The target is a bacterial RNA pyrophosphohydrolase. The site addressed here spans helices, strands and loops, and mixes hydrophobic side chains with charged ones.

Target sequence: MKSYLTELRGLIGHRLLLLPSVAAVIHDPAGNLLLQEKSSGEGWSLPAGAIEPGETPQETVIREVMEETGMAVTPAVILGVFGGHAFRYTYPNGDQVEYIVTLFRCQILEDKGAWADCETRSLGYFARDDMPPLAVPYPISALFP

The starting design, and first lead, is a 71-residue minibinder with two helices: ETLLERAEKMLAIKERMLKNMIEILEKFEKSGKYPLGIRLIRKVVKDKKEELKEYRIYVKAVEKLEAAENN

Predicted structure:
């Protein structure tokens, strides 16, 4: 079984793909930001993922956060839509993407624990002053309003 | 790791995530909290149920393929 993205890559090869995506801004009660550490050594990132055909961005962010963190959330506010040249990434296999990211502030409803076995190494909450480097350049005012 | 082993591992992950989402949905539907957010989660659960049905068919197809290759 092939996902939409895998099928599309089979047709276009490594060429640049504009990829509609979402990411989640989730804070603990102290105002620290939830980040996930990727098991591949890519460092820290927001919970995030590509929109599948037929999904709304709101449904996508709920799905991606559950898959990557084990948390049920609801999207509360769109903080912004980001993209452009600074949001490009070339995967080790040569696949080129340019992310177009709808950024949501989300509320935690329930935390069942991490269930994204292979891709997420750990989760952490980071203060504004302790932020690790992120792969894409969200403005700090979007991450800590 | 064989294709069947990967498929069965992914099936178990999908089943666990769906079970957790259903439990959360039932909890919050009972309480009446977050009605707009719960509507979105209900849709995600519905979509995941359909995905899981298709994935079970895929796993059975992989089982048949491996059985045929071992004969």
């Amino acid at each position: 079984m092939k996902s939409y993205l895998t099928e599309l890559r089979g047709l276009i090869g490594h060429r640049l793909l504009l990829l509609p995506s979402v990411a989640a801004v989730i804070h603990d009660p102290a105002g620290n930001l939830l980040l996930q550490e990727k098991s591949s050594g890519e460092g820290w990132s927001l919970p995030a993922g590509a929109i599948e055909p037929g999904e709304t961005p709101q449904e996508t962010v709920i799905r991606e956060v559950m898959e990557e963190t084990g948390m049920a959330v609801t999207p509360a506010v769109i903080l912004g839509v980001f993209g452009g040249h600074a949001f490009r990434y070339t995967y080790p296999n040569g696949d080129q993407v340019e992310y177009i990211v709808t950024l949501f502030r989300c509320q935690i409803l329930e935390d069942k624990g991490a269930w994204a076995d292979c891709e997420t190494r750990s989760l952490g909450y980071f203060a504004r002053d302790d932020m690790p480097p992120l792969a894409v350049p969200y403005p700090i005012s979007a991450l800590f309003p | 790791e064989t294709l069947l082993e990967r498929a069965e591992k992914m099936l178990a992950i999908k089943e666990r995530m769906l079970k957790n989402m259903i439990e959360i949905l039932e909890k919050f539907e009972k309480s009446g909290k977050y009605p707009l957010g719960i509507r979105l989660i209900r849709k995600v659960v519905k979509d995941k149920k359909e995905e899981l049905k298709e994935y079970r068919i895929y796993v059975k197809a992989v089982e048949k393929l491996e059985a045929a290759e071992n004969n």

All structures and binding outcomes described here are computed predictions, not laboratory measurements.

## Round 1: Tyr58 to Trp

Mutating Tyr58 to Trp in the binder's second helix leaves the score about the same. Either ring rests against target Met1, so the larger one finds no new partner. Tyr58 stays.

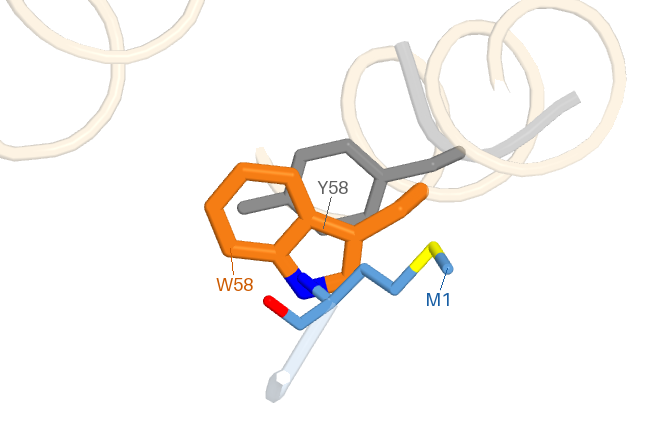
Binder Tyr58 to Trp beside target Met1, with the old side chain gray, the new one orange and the target residue blue. These views use one predicted model apiece and draw its polar contacts as dashes; the text counts only contacts that most of the models share.

## Round 2: Tyr58 to Ile

Tyr58 to Ile also scores level with the current lead and is set aside. Isoleucine still reaches target Met1, suggesting that this contact does not need an aromatic ring.

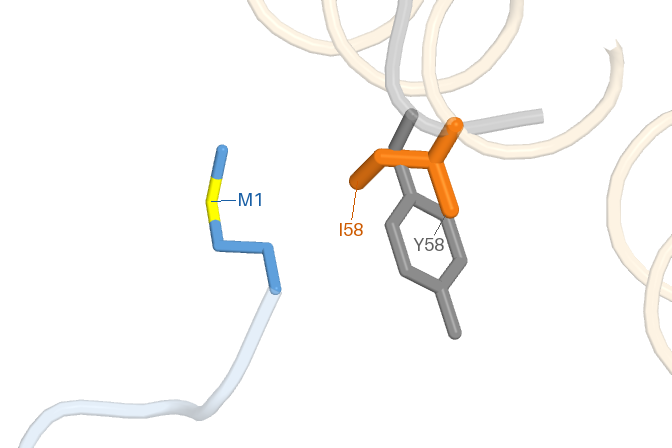
Binder Tyr58 to Ile beside target Met1.

## Round 3: Phe28 to Thr

In the first helix, Phe28 to Thr makes no real difference to the score. The small polar residue keeps the contact with target Leu109, while the binder shifts, gaining some contacts and losing others. These may cancel out, and the lead is unchanged.

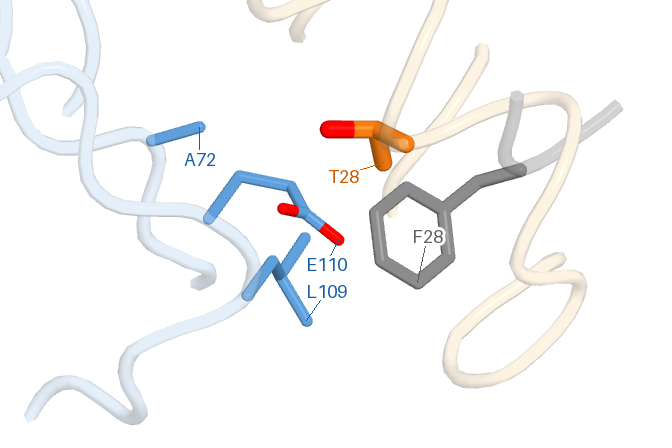
Binder Phe28 to Thr with target Ala72, Leu109 and Glu110.

## Round 4: Asn20 to Trp

Asn20 to Trp ties with the current lead and is not kept. On the first helix, asparagine touches only target Lys112, whereas tryptophan also covers Met66, Gly70, Met71, Glu110 and Trp115. The contacts do not explain why this broader footprint brings no benefit.

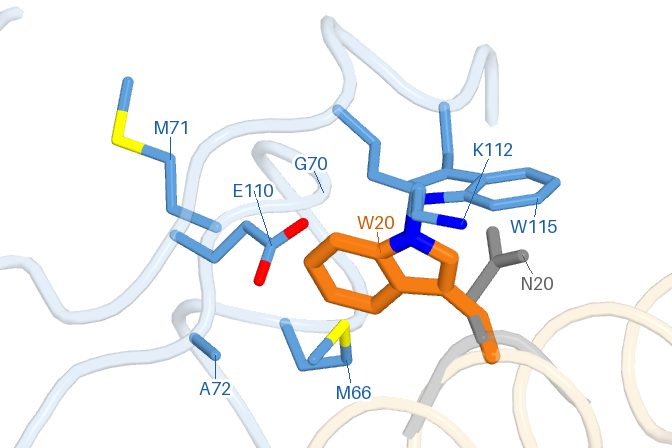
Binder Asn20 to Trp among target residues including Met66, Lys112 and Trp115.

## Round 5: Phe28 to Leu

Phe28 to Leu is superior by the score and becomes the current lead. Where phenylalanine meets target Leu109, leucine meets both Leu109 and Glu110. The binder shifts, bringing its Val44 against target Met66 and taking its Leu40 off target Gln58. A branched aliphatic side chain may fit here better than a flat ring or the shorter threonine.

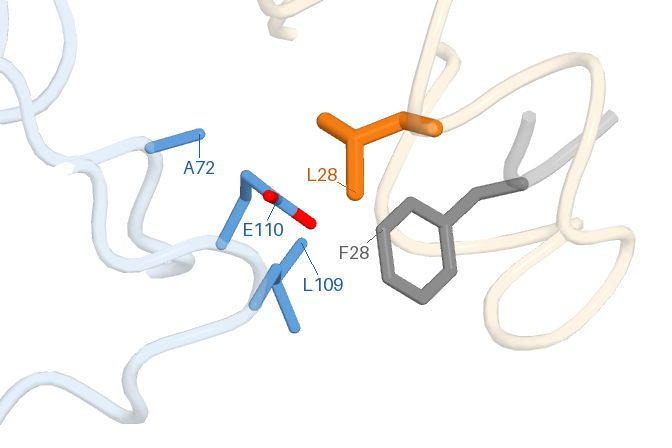
Binder Phe28 to Leu with target Ala72, Leu109 and Glu110.

## Round 6: Val44 to Tyr

Val44 to Tyr is far inferior by the score and is dropped. Valine, on the second helix, nestles among target Glu59, Ile62, Arg63 and Met66. With tyrosine the binder cannot be placed reliably, possibly because the ring is too bulky to fit against the target helix.

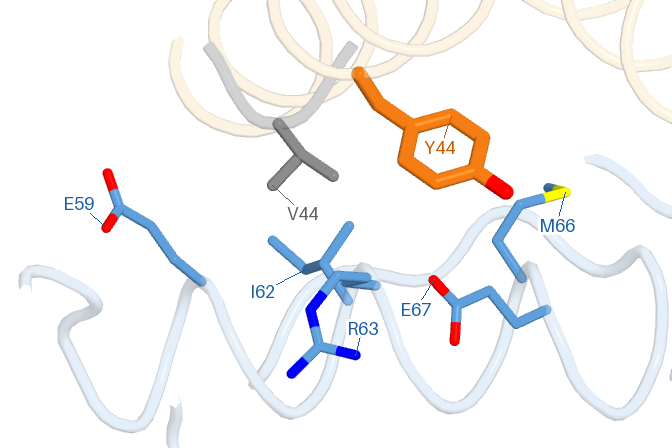
Binder Val44 to Tyr with target Glu59, Ile62, Arg63, Met66 and Glu67.

## Round 7: Met17 to His

The score holds steady when Met17 is mutated to His. This first-helix methionine lies against target Glu67 and Trp115, and histidine retains only Glu67. The Trp115 contact therefore seems dispensable, though the lead keeps Met17.

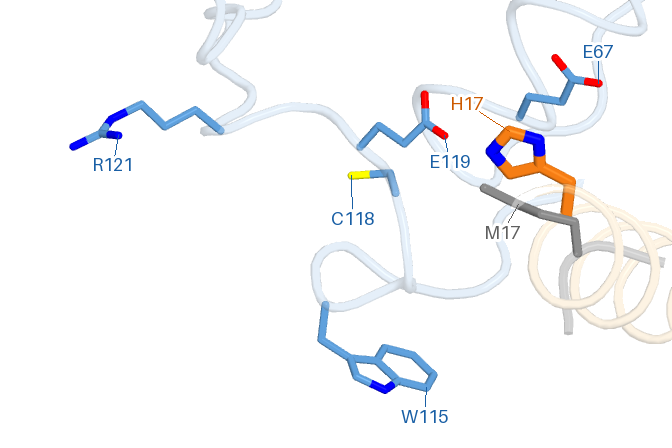
Binder Met17 to His near target residues including Glu67 and Trp115.

## Round 8: Ile41 to Arg

By the score, Ile41 to Arg is inferior, so isoleucine remains. From the second helix it contacts target Met66. Arginine adds target Ile62 and a hydrogen bond to the Val73 backbone, but the binder moves, and losses include its Leu40 contact with target Ile62. Placing a charge among hydrophobic residues probably costs more than the hydrogen bond repays.

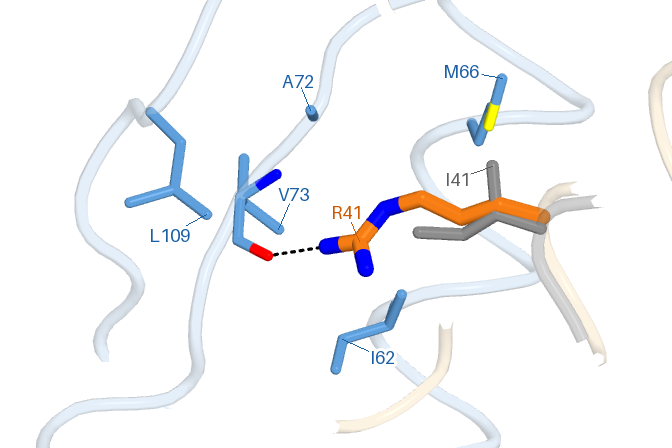
Binder Ile41 to Arg near target Ile62, Met66 and Val73, with the old binder laid onto the new pose.

## Round 9: Arg16 to Ala

Arg16 to Ala scores on a par with the current lead and is not adopted. The first-helix arginine forms a salt bridge with target Asp117, while alanine has no lasting partner. Surface ion pairs often contribute little because water competes for both charges, which may apply here.

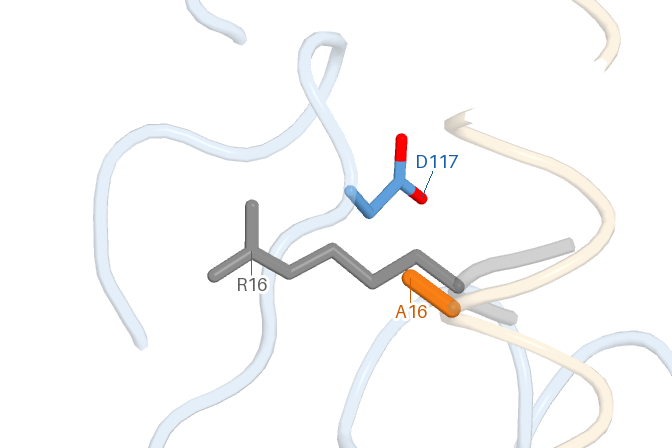
Binder Arg16 to Ala with target Asp117.

## Round 10: Gly37 to Val

Gly37 to Val gives a design superior by the score, and it takes over as the current lead. Glycine only grazes target Thr74 and Leu109, whereas valine presses against both and against Ile62. The binder resettles, bringing its Leu36 onto target Glu59 and Ile62 while its Lys43 loses a salt bridge to Glu59. Valine plausibly fills a largely hydrophobic gap beneath the second helix.

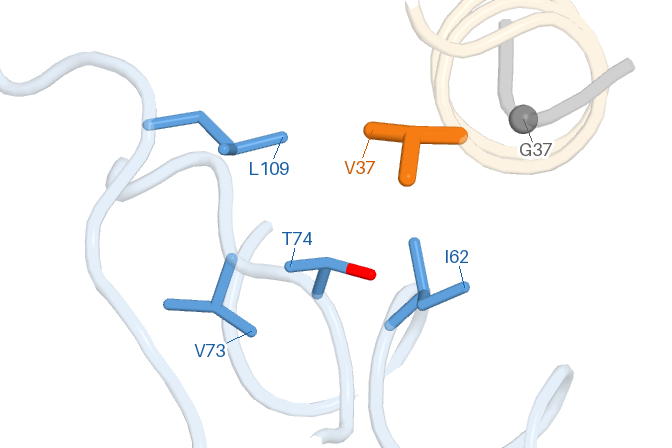
Binder Gly37 to Val near target Ile62, Thr74 and Leu109, with the old binder laid onto the new pose.

## Round 11: Arg6 to Lys

Arg6 to Lys has no clear effect on the score and is left out. The swap preserves a positive charge early in the first helix, where neither residue makes sustained contact with the target.

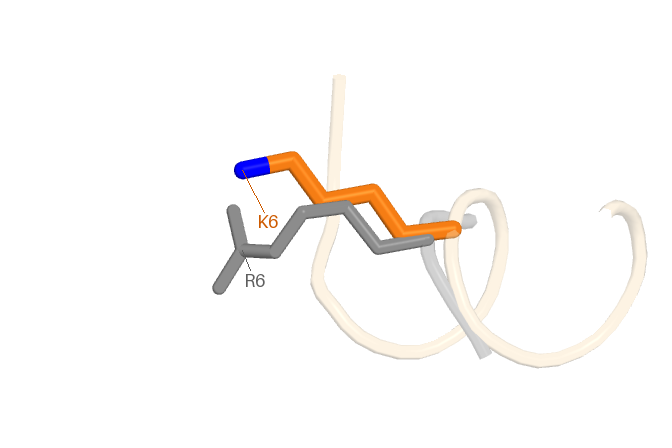
Binder Arg6 to Lys, with no target residue near enough to show.

## Round 12: Tyr34 to Ala

Tyr34 to Ala is inferior by the score and is discarded. From the loop between the binder's helices, tyrosine leans on target Leu109, which alanine scarcely reaches. Binder Leu36 also loses target Glu59 and Ile62, so the ring may both cover hydrophobic surface and position its neighbors.

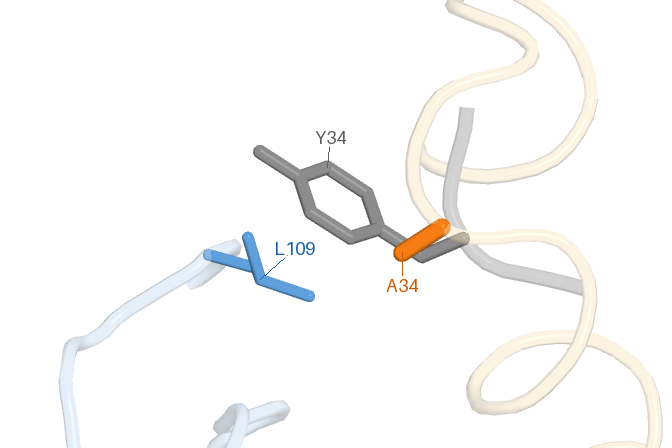
Binder Tyr34 to Ala beside target Leu109.

## Round 13: Leu40 to Val

Shortening Leu40 to Val proves superior by the score, and the mutation is carried forward. Valine keeps leucine's contacts with target Glu59 and Ile62 and adds Arg63. Binder Tyr34 gains target Thr74, although binder Val44 loses target Met66 and Glu67. The compact side chain may seat the second helix more comfortably on the target helix.

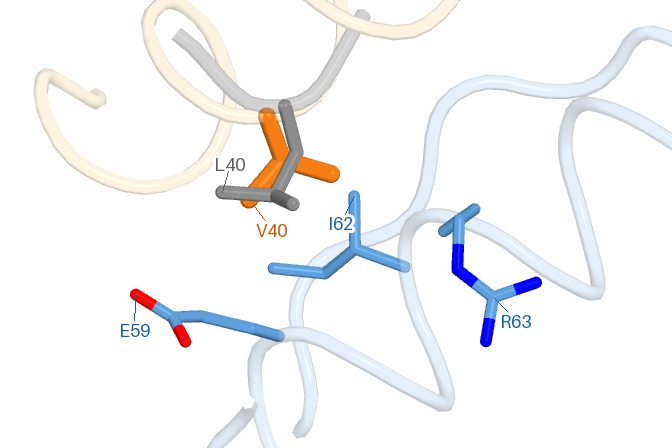
Binder Leu40 to Val with target Glu59, Ile62 and Arg63.

## Round 14: Leu36 to Asn

Leu36 to Asn roughly matches the current lead's score. Early in the second helix, leucine lies on target Glu59 and Ile62, while asparagine merely brushes Ile62. Hydrophobic packing here appears optional, but Leu36 stays.

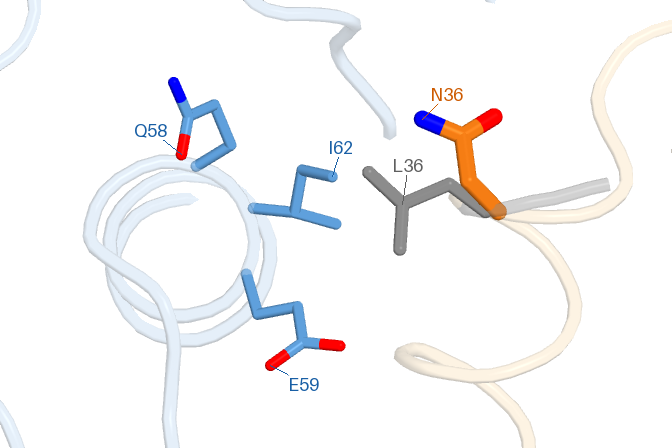
Binder Leu36 to Asn with target Gln58, Glu59 and Ile62.

## Round 15: Ala68 to Ile

With Ala68 mutated to Ile, the score is essentially unchanged and the lead stands. Neither residue engages the target from the far end of the second helix, so the added bulk has no partner there.

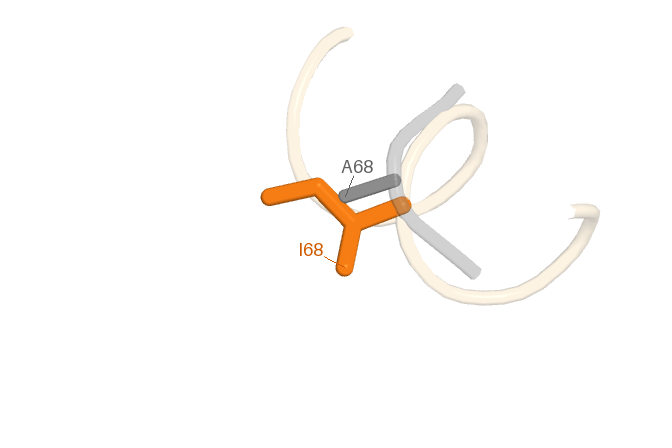
Binder Ala68 to Ile, with no target residue near enough to show.

## Round 16: Leu28 to Tyr

Leu28 to Tyr comes out inferior by the score, and leucine is retained. Tyrosine still touches target Glu110 but trades packing against Leu109 for a hydrogen bond to its backbone. Binder Tyr34 and Ile41 also lose target Thr74 and Ala72, respectively. Together with the phenylalanine and threonine results, this suggests that shape matters more here than size or hydrogen bonding.

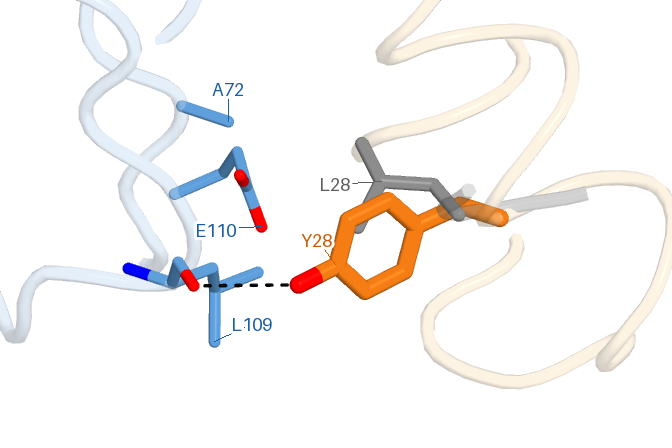
Binder Leu28 to Tyr with target Ala72, Leu109 and Glu110.

## Round 17: Val44 to Arg

The score rates Val44 to Arg inferior, and it is not kept. Valine now rests on target Arg63, whereas arginine reaches target Glu67 and forms a salt bridge. That pairing apparently cannot replace the fit of a small residue, consistent with the tyrosine result at this position.

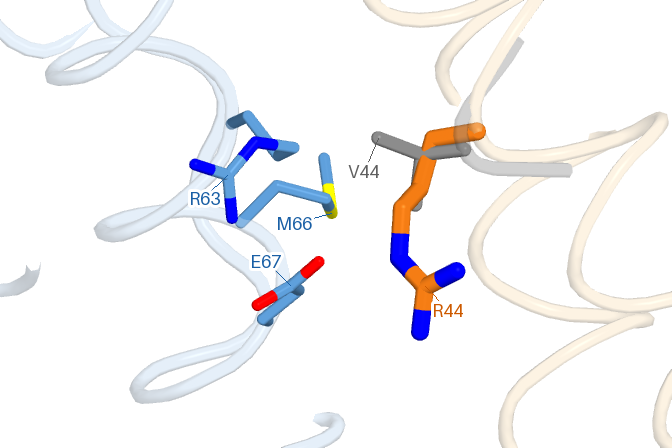
Binder Val44 to Arg with target Arg63, Met66 and Glu67.

## Round 18: Lys27 to Arg

Lys27 to Arg is neutral by the score, so lysine stays. Both form a salt bridge from the first helix to target Glu110, and arginine also approaches the like charge of target Lys112. Either positive residue seems to serve.

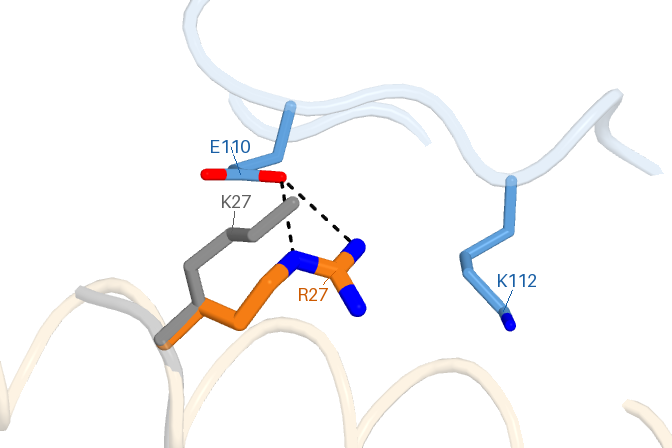
Binder Lys27 to Arg with target Glu110 and Lys112.

## Round 19: Ile41 to Val

Ile41 to Val scores much like the current lead and is not taken up. Valine gives up target Ala72 but holds Met66, which binder Val44 also regains. Given the arginine result, staying hydrophobic seems more important here than exact length.

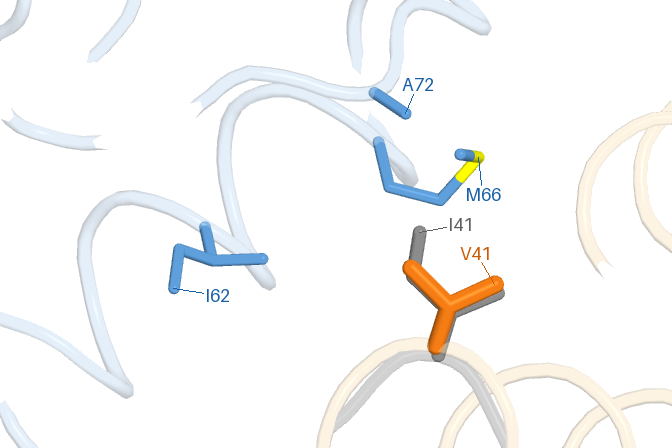
Binder Ile41 to Val with target Ile62, Met66 and Ala72.

## The final design

The best design combines Phe28 to Leu, Gly37 to Val and Leu40 to Val. It is far superior to the start by the score, and its interface is predicted with confidence.

Final sequence: ETLLERAEKMLAIKERMLKNMIEILEKLEKSGKYPLVIRVIRKVVKDKKEELKEYRIYVKAVEKLEAAENN

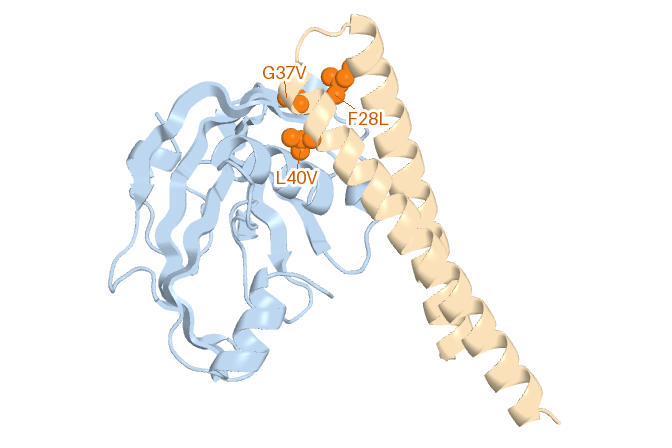
The final complex, with the target pale blue, the binder pale orange and side chains that differ from the start as orange spheres.

## What this target wants from a binder

The predictions favor compact hydrophobic residues along the binder's second helix. Val37, Val40, Ile41 and Val44 together cover target Ile62, Arg63, Met66 and nearby strand residues, and valine also serves at position 41. Around target Leu109, they favor leucine at binder position 28 and a large residue such as tyrosine at 34. On the first helix, Met21 and Ile24 meet target Met66, while binder Glu23 and Lys27 pair with target Lys112 and Glu110, though no round tests whether these contacts are needed.

The predictions argue against bulk at binder position 44, arginine at 41, tyrosine at 28, and leaving 34 or 37 with little or no side chain. At this site, a new hydrogen bond or salt bridge is not expected to improve binding if it disturbs the surrounding packing.